Biochemist: What is the target, and where does the antibody sit on it?

Structural biologist: It is a peptidase inhibitor I78 family protein from Pseudomonadota, possibly just one domain. The site spans a long loop, neighbouring strands and a helix. All structures and outcomes here come from computation, not from measured affinities.

Biochemist: The target sequence is: MTRLPIAGTFLLVALSLGACQTGTEQAEAGDPAGACRPESAQALAGRDKVSDDEAKALTGATLVRQLKPGDAATADYRRERVTIETDPTTGKIVRASCG

The starting antibody Fv is: VH: QVQLVQSGAEVKKPGSSVKVSCKASGGSLRYHFISWVRQAPGQGLEWMGWIFPPYGSTNYAQKFQGRVIITADESSNTAYMELNSLKSEDTAVYYCAKIKITVDEETGIIYLIALSIWGQGTMVTVSS VL: DIVLTQTPLSLPVSLGDQASISCRSSQSLLDSNGEQQLHWYLQKPGQSPKLLIYKVSNRASGVPDRFSGSGSGTDFTLKISRVEAEDLGVYFCSQNRSYFPITFGAGTKLELK

Folding the sequences together gives this model.
């Protein structure tokens, strides 16, 4: 039995060297923090309606809320969600944002 | 209690840009949604957008999409609204305001309610 | 976008009068949680707006109980039981039923006869 537990070694290195700090620094410097990227979400405005899978791929969100004008939704914010409002008459995204 | 103090009045030419600041005191800006609302002379209120500083998340009214940039600088505890390509119709008082929220502590979901705290307003005049 | 229509646009009163201001929404403001994100603000002359009532009927901190809000769906009302001089100004209703956008009514100017 010659396999060493890799998880223990990684955990110790992460704690002692601030590996999480390096990843956090890169995310804050290059990409918005969190699962949904705000600039990617806002770039959806004016495009044709996208599928949930495409919205996740484009924005990094893991949860998608698709709305039509007039839909009864809650005024809430979730960091992992992209909210997309599409005009069903034109098929165009009116607005989109993280939350 | 958080208080919001805005930068002073500005006079601008058409085609230029303006950047209005909103400094928070009595608490950190970091955990507050900050909205911008404008009011043309003798007119009503018009919401422009908001920012949630921890995630850099912004939301803009469709009318201002592409012309407005809302930012926050946590080190100075200040939010900013920049409006580009100014027109005479942009002459208004610009307000920053904090959104009242509640948080579901089990899920971390944030519920947005009303604009509870308002800055004093910044007059921006656009004239040729 | 949801349009809010306020009536009247000007409401002349005498001090001590009861005042009533209507806000009508182009769409129901009832959200999927059963909440209604309809709010009222007062802007006194030369001042910033201040929150009066949130979620239809909840008074903001420091707001006197002579102010009350009511309504449901598309029709909402702000009442002032006895108008005082400090109540003069422009009243705005506002909504944020969904995540965005926030919209406002055009305002109702409460003024002395």
């Amino acid at each position: 039995m010659t396999r060493l537990p890799i998880a223990g070694t990684f955990l110790l290195v992460a704690l002692s060297l601030g590996a999480c700090q390096t990843g956090t620094e890169q995310a804050e410097a290059g990409d918005p923090a969190g699962a949904c990227r705000p600039e990617s979400a806002q770039a959806l405005a004016g495009r044709d309606k996208v599928s949930d899978d495409e919205a996740k791929a484009l924005t990094g969100a893991t949860l998608v809320r698709q709305l039509k004008p007039g839909d009864a939704a809650t005024a809430d914010y979730r960091r992992e969600r992209v909210t997309i409002e599409t005009d069903p008459t034109t098929g165009k995204i009116v607005r989109a944002s993280c939350g | 209690q958080v208080q919001l103090v805005q930068s002073g009045a500005e006079v601008k030419k058409p085609g230029s840009s303006v950047k209005v600041s909103c400094k928070a005191s009595g608490g950190s800006l970091r955990y507050h949604f900050i909205s911008w609302v404008r009011q043309a002379p003798g007119q009503g209120l018009e919401w422009m957008g908001w920012i949630f500083p921890p995630y850099g998340s912004t939301n803009y009214a469709q009318k201002f999409q592409g012309r407005v940039i809302i930012t926050a600088d946590e080190s100075s505890n200040t939010a900013y609204m920049e409006l580009n390509s100014l027109k005479s119709e942009d002459t208004a008082v610009y307000y920053c305001a904090k959104i009242k929220i509640t948080v579901d502590e089990e899920t971390g979901i944030i519920y947005l309610i009303a604009l509870s705290i308002w800055g004093q307003g910044t007059m921006v005049t656009v004239s040729s | 976008d949801i349009v809010l229509t306020q009536t009247p646009l000007s409401l002349p009163v005498s001090l001590g009068d009861q005042a009533s201001i209507s806000c009508r929404s182009s769409q129901s403001l009832l959200d999927s949680n059963g909440e209604q994100q309809l709010h009222w603000y007062l802007q006194k002359p030369g001042q910033s707006p201040k929150l009066l009532i949130y979620k239809v009927s909840n008074r903001a901190s420091g707001v006197p109980d002579r102010f009350s809000g009511s309504g449901s769906g598309t029709d909402f009302t702000l009442k002032i039981s006895r108008v005082e001089a400090e109540d003069l100004g422009v009243y705005f209703c506002s909504q944020n039923r969904s995540y965005f956008p926030i919209t406002f009514g055009a305002g109702t100017k409460l003024e002395l006869k």

Numbering is sequential along each chain. H: and L: mark the heavy and light chains, and unprefixed residues are the target's. Do H:F33L and L:N33L together compromise recognition?

Structural biologist: Yes, predicted recognition suffers. In the parent sequence, H:F33 in CDR-H1 rests against Y77, and L:N33 in CDR-L1 against T74. Leucine removes a ring from one and a polar amide from the other, but the variant cannot be placed reliably, so the cause is uncertain.

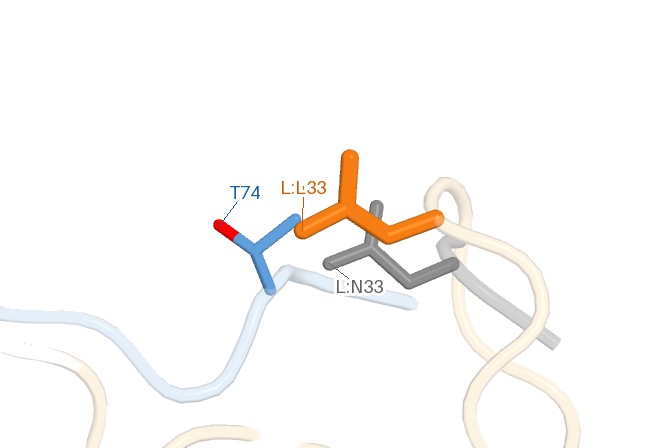
L:N33L near T74, with the old side chain gray, the new one orange and target residues blue. The close-ups each come from a single predicted structure, whose polar contacts are dashed; some don't hold up in repeat predictions, and the text doesn't count them.

Biochemist: Are H:I110K, L:D31W and L:N96G likely to strengthen binding?

Structural biologist: No, they are predicted to weaken it. H:I110 in CDR-H3 lies against Y77 and pairs with its backbone, L:D31 meets T74, and L:N96 grazes A75. Lysine may suit the Y77 ring less well, but no dependable pose emerges to check that.

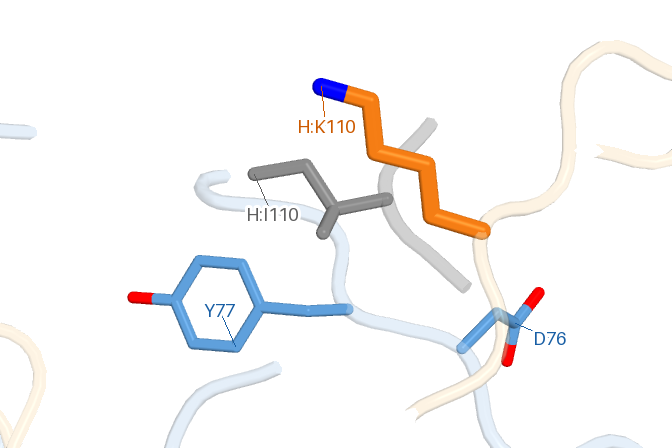
H:I110K beside D76 and Y77, with the variant laid onto the earlier pose.

Biochemist: Are H:F33Y and L:R97Y harmful or helpful to the complex?

Structural biologist: Harmful, by prediction. L:R97 in CDR-L3 hydrogen-bonds to the backbone of G70 and D71, which a rigid tyrosine might struggle to reach. H:F33Y adds a hydroxyl near Y77. The pose is again uncertain.

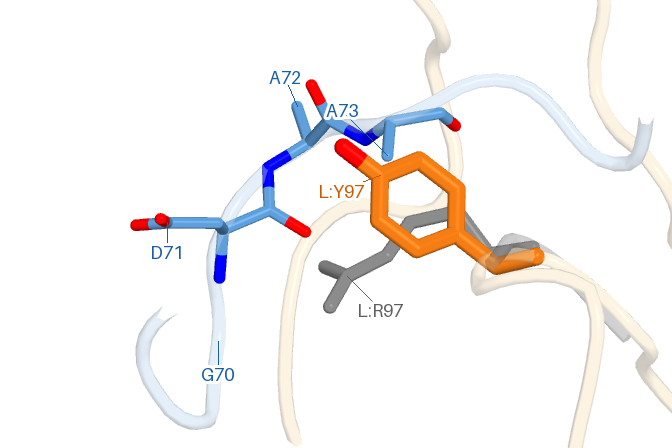
L:R97Y near G70, D71 and A72, with the variant laid onto the earlier pose.

Biochemist: Would H:S57T and L:Y99F be worth keeping?

Structural biologist: Yes, predicted binding improves, and this becomes the parent sequence. In CDR-H2, H:T57 keeps serine's hydrogen bond to Y77 and nestles against C98 instead of bonding to its backbone. L:F99 gives up tyrosine's Y77 contact and C98 bond, lying against D76, T83, S97 and G99. H:T58 and H:Q65 gain bonds to S97 and Q42, respectively. Closer nonpolar packing may outweigh the lost bonds.

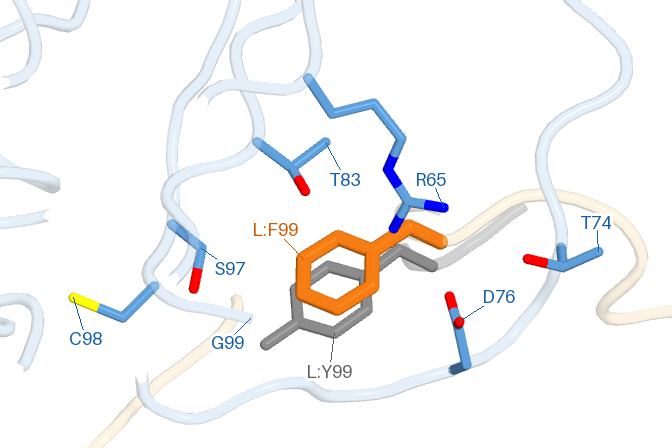
L:Y99F among D76, T83, S97 and G99.

Biochemist: Where does a variant with H:G56N, L:S98H and L:P101G fall: better, worse or tied?

Structural biologist: Far better in the predictions, so all three carry forward. L:H98 retains the bond to the D71 backbone and adds contact with A73. L:G101 drops proline's contact with R95, which H:Q62 now meets, while H:N56 only brushes P38, as glycine did. L:S32 gains a bond to T74, and L:F99 reaches R65. Glycine may let CDR-L3 settle differently, though no change can claim the credit alone.

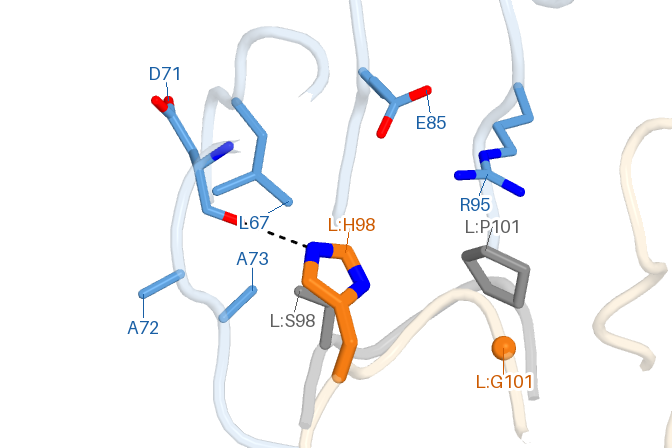
L:S98H and L:P101G with D71, A73 and R95.

Biochemist: Do H:Y111I and L:N96H compromise recognition?

Structural biologist: No, predicted recognition improves, and both join the parent sequence. Isoleucine only skims A75 and D76, where tyrosine leaned on D76. L:H96 sits against A75, which asparagine hardly reached. Covering that small methyl group may be the benefit.

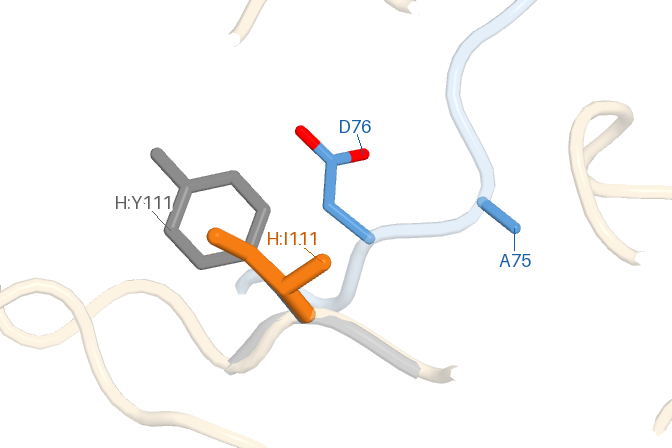
H:Y111I near A75 and D76, with the old binder laid onto the new pose.

Biochemist: Are L:Q27R and L:F99L likely to strengthen binding?

Structural biologist: No, the prediction is far weaker. L:R27 turns a glancing contact with G70 into a bond to its backbone, but L:L99 loses the ring's contacts with R65, S97 and G99. The pose shifts, and H:T58 loses its bonds to Q42 and S97. Leucine may be too small to span this surface.

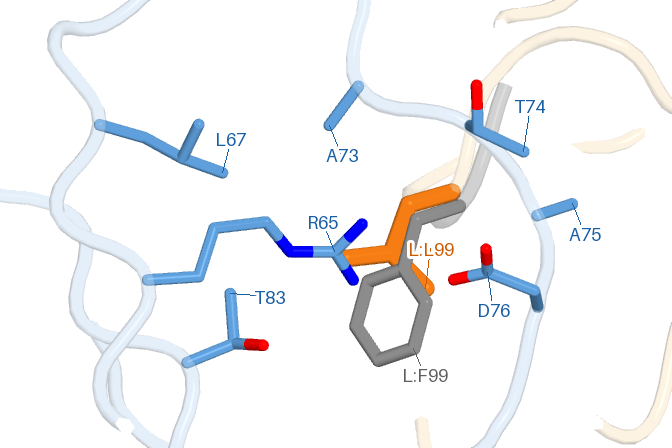
L:F99L near R65, A73 and T83, with the old binder laid onto the new pose.

Biochemist: H:Y31P with L:F100K: harmful or helpful?

Structural biologist: Very harmful, as modelled. Neither residue at H:31 holds a steady contact. L:F100 covers L67, T83, E85, R95 and A96, and its backbone bonds to R95. Lysine trades all that for a salt bridge with E85, and the pose moves. Covering the patch apparently matters more than pairing with its charge.

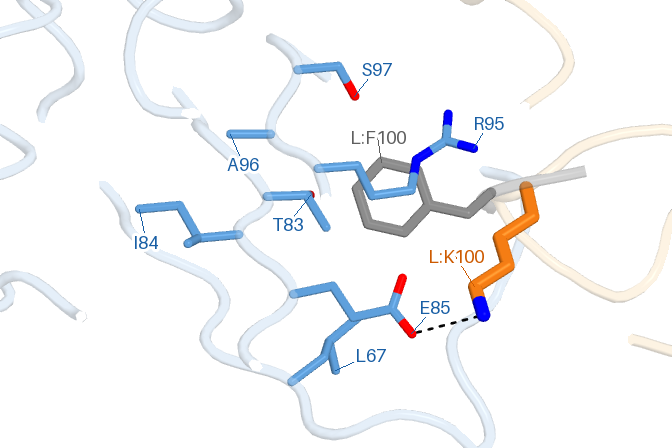
L:F100K among L67, T83, E85 and R95.

Biochemist: Would H:Y55N and L:R97H be worth adopting?

Structural biologist: No, predicted binding declines steeply. H:N55 bonds to Y77 but forfeits tyrosine's packing against Y77 and R79. L:H97 loses arginine's contact with A72 and backbone pairing with A75, and L:S32 lets go of T74. Both shorter side chains seem to leave the target loop less supported.

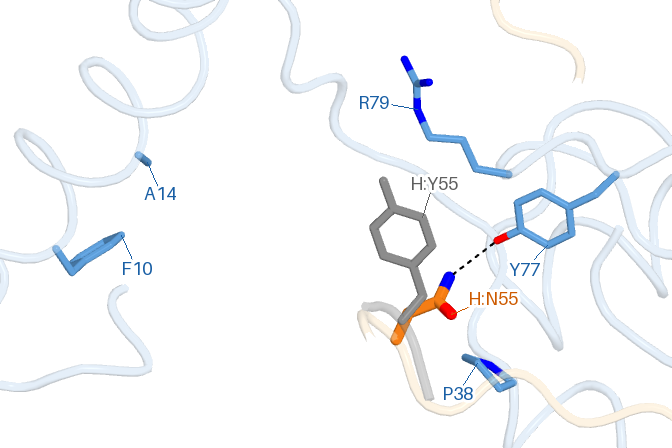
H:Y55N beside Y77 and R79.

Biochemist: How would you class H:H32Y with L:D31G?

Structural biologist: Far worse, computationally. H:32 has no lasting target contact either way. Glycine removes the L:D31 contact with T74, and both the L:S32 bonds to T74 and the L:D1 salt bridge with R95 disappear. Aspartate may help hold CDR-L1 in shape.

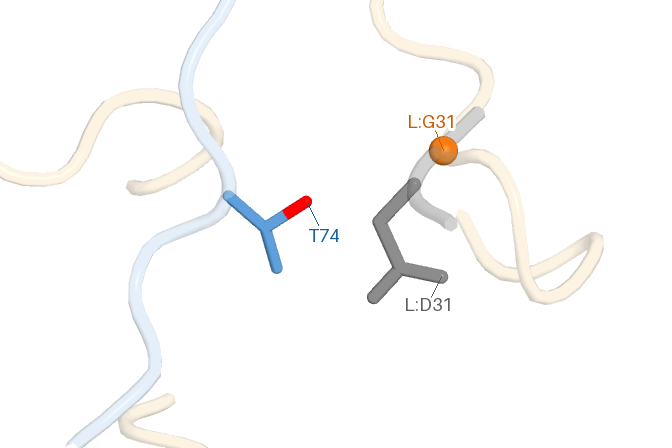
L:D31G beside T74.

Biochemist: Do H:H32N and L:F99L compromise recognition?

Structural biologist: Yes, severely, in the predictions. H:N32 stays off the target, like histidine. L:L99 keeps only G99, losing even the backbone pairing with A73. Both variants carrying this leucine fare badly, which points to a need for the ring, although neither isolates it.

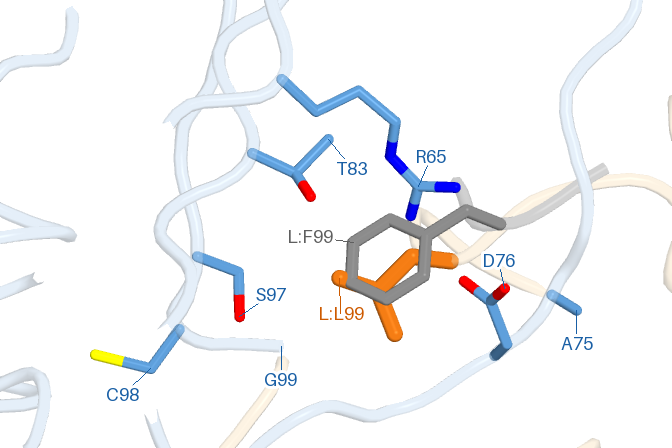
L:F99L near R65, T83, S97 and G99.

Biochemist: Should H:Y31M, L:H98Y and L:F100I strengthen binding?

Structural biologist: No, it is expected to be much weaker. H:31 remains out of contact. L:Y98 abandons D71 and reaches A75, T83 and S97 in a shifted pose, while L:I100 holds none of phenylalanine's contacts. Being hydrophobic seems insufficient at L:100 without a broad, flat shape.

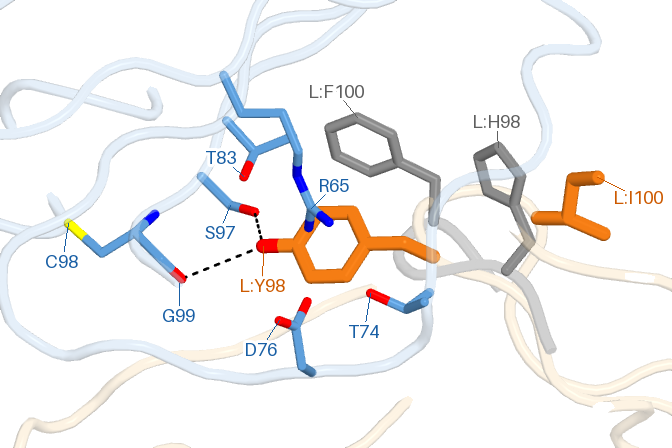
L:H98Y and L:F100I with T74, T83 and S97.

Biochemist: Do L:S32N, L:F99Y and L:F100Y help or harm?

Structural biologist: They are predicted to do great harm. L:N32 preserves the T74 bonds, and both tyrosines keep most ring contacts. However, L:Y99 now hydrogen-bonds to S97, which H:T58 and H:N59 release, and L:Y100 loses T83 and A96. The hydroxyls may crowd the interface, though these modest differences hardly explain so large a drop.

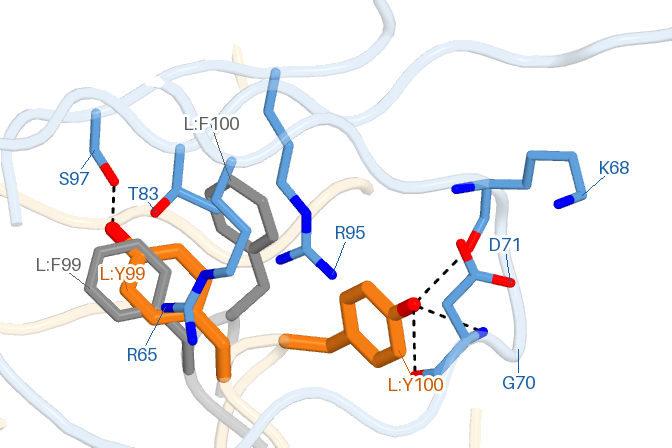
L:F99Y and L:F100Y near R65, T83, R95 and S97.

Biochemist: Are H:R30V, H:F33I and L:D31R worth keeping?

Structural biologist: No, computed binding falls sharply. H:30 has no steady contact before or after, and H:I33 loses Y77. L:R31 still touches T74, yet the L:S32 bonds and L:D1 salt bridge vanish, as with glycine. Merely touching T74 may not replace aspartate's role.

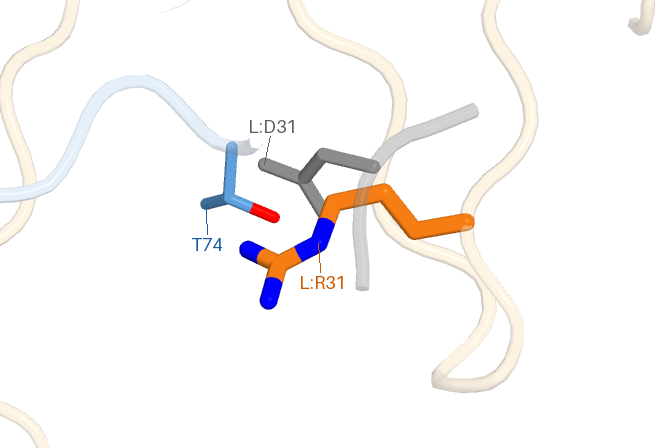
L:D31R beside T74.

Biochemist: And H:T57I with H:I109L: better, worse or tied?

Structural biologist: Predicted to be worse. H:L109 meets D76 and R78 just as isoleucine did. H:I57 keeps Y77 and C98 and adds P38, but H:Y55 loses Y77. The extra bulk may displace that neighbour.

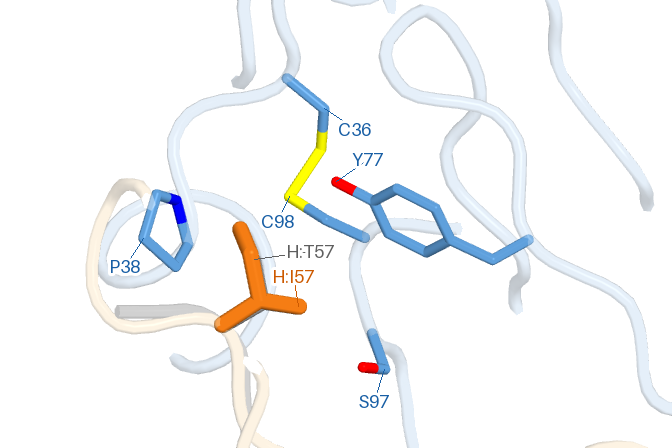
H:T57I among P38, Y77 and C98.

Biochemist: Which design comes out best overall?

Structural biologist: The one carrying H:G56N, H:S57T, H:Y111I, L:N96H, L:S98H, L:Y99F and L:P101G. Its predicted binding is far better than the start's, with a confidently modelled interface.

Its sequence is: VH: QVQLVQSGAEVKKPGSSVKVSCKASGGSLRYHFISWVRQAPGQGLEWMGWIFPPYNTTNYAQKFQGRVIITADESSNTAYMELNSLKSEDTAVYYCAKIKITVDEETGIIILIALSIWGQGTMVTVSS VL: DIVLTQTPLSLPVSLGDQASISCRSSQSLLDSNGEQQLHWYLQKPGQSPKLLIYKVSNRASGVPDRFSGSGSGTDFTLKISRVEAEDLGVYFCSQHRHFFGITFGAGTKLELK

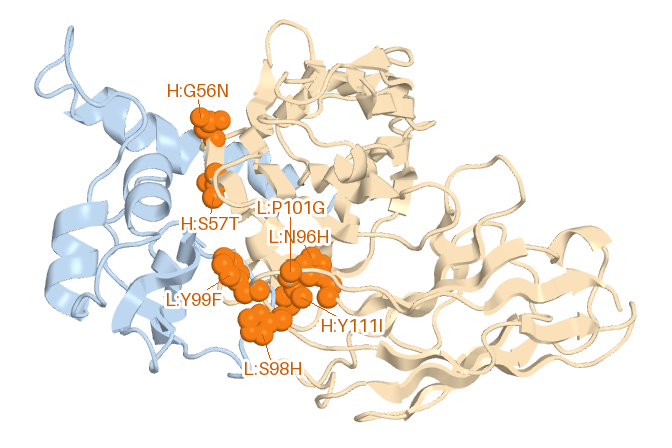
The final complex, with the target pale blue, the binder pale orange and side chains differing from the start as orange spheres.

Biochemist: What does this target want from a binder?

Structural biologist: With changes always grouped, single positions remain inferences. The predictions favor phenylalanines at L:99 and L:100 over the strands, and rings at H:33, H:52 and H:55 around Y77, beside a compact H:T57 and a nonpolar H:I110. Along the target loop, they favor L:H96, L:R97 and L:H98, with L:D31 and L:S32 at T74 and backbone pairing from CDR-H3. They argue against shrinking those rings, adding hydroxyls at L:99 and L:100, replacing L:D31 or L:R97, and trading broad packing for a lone polar bond.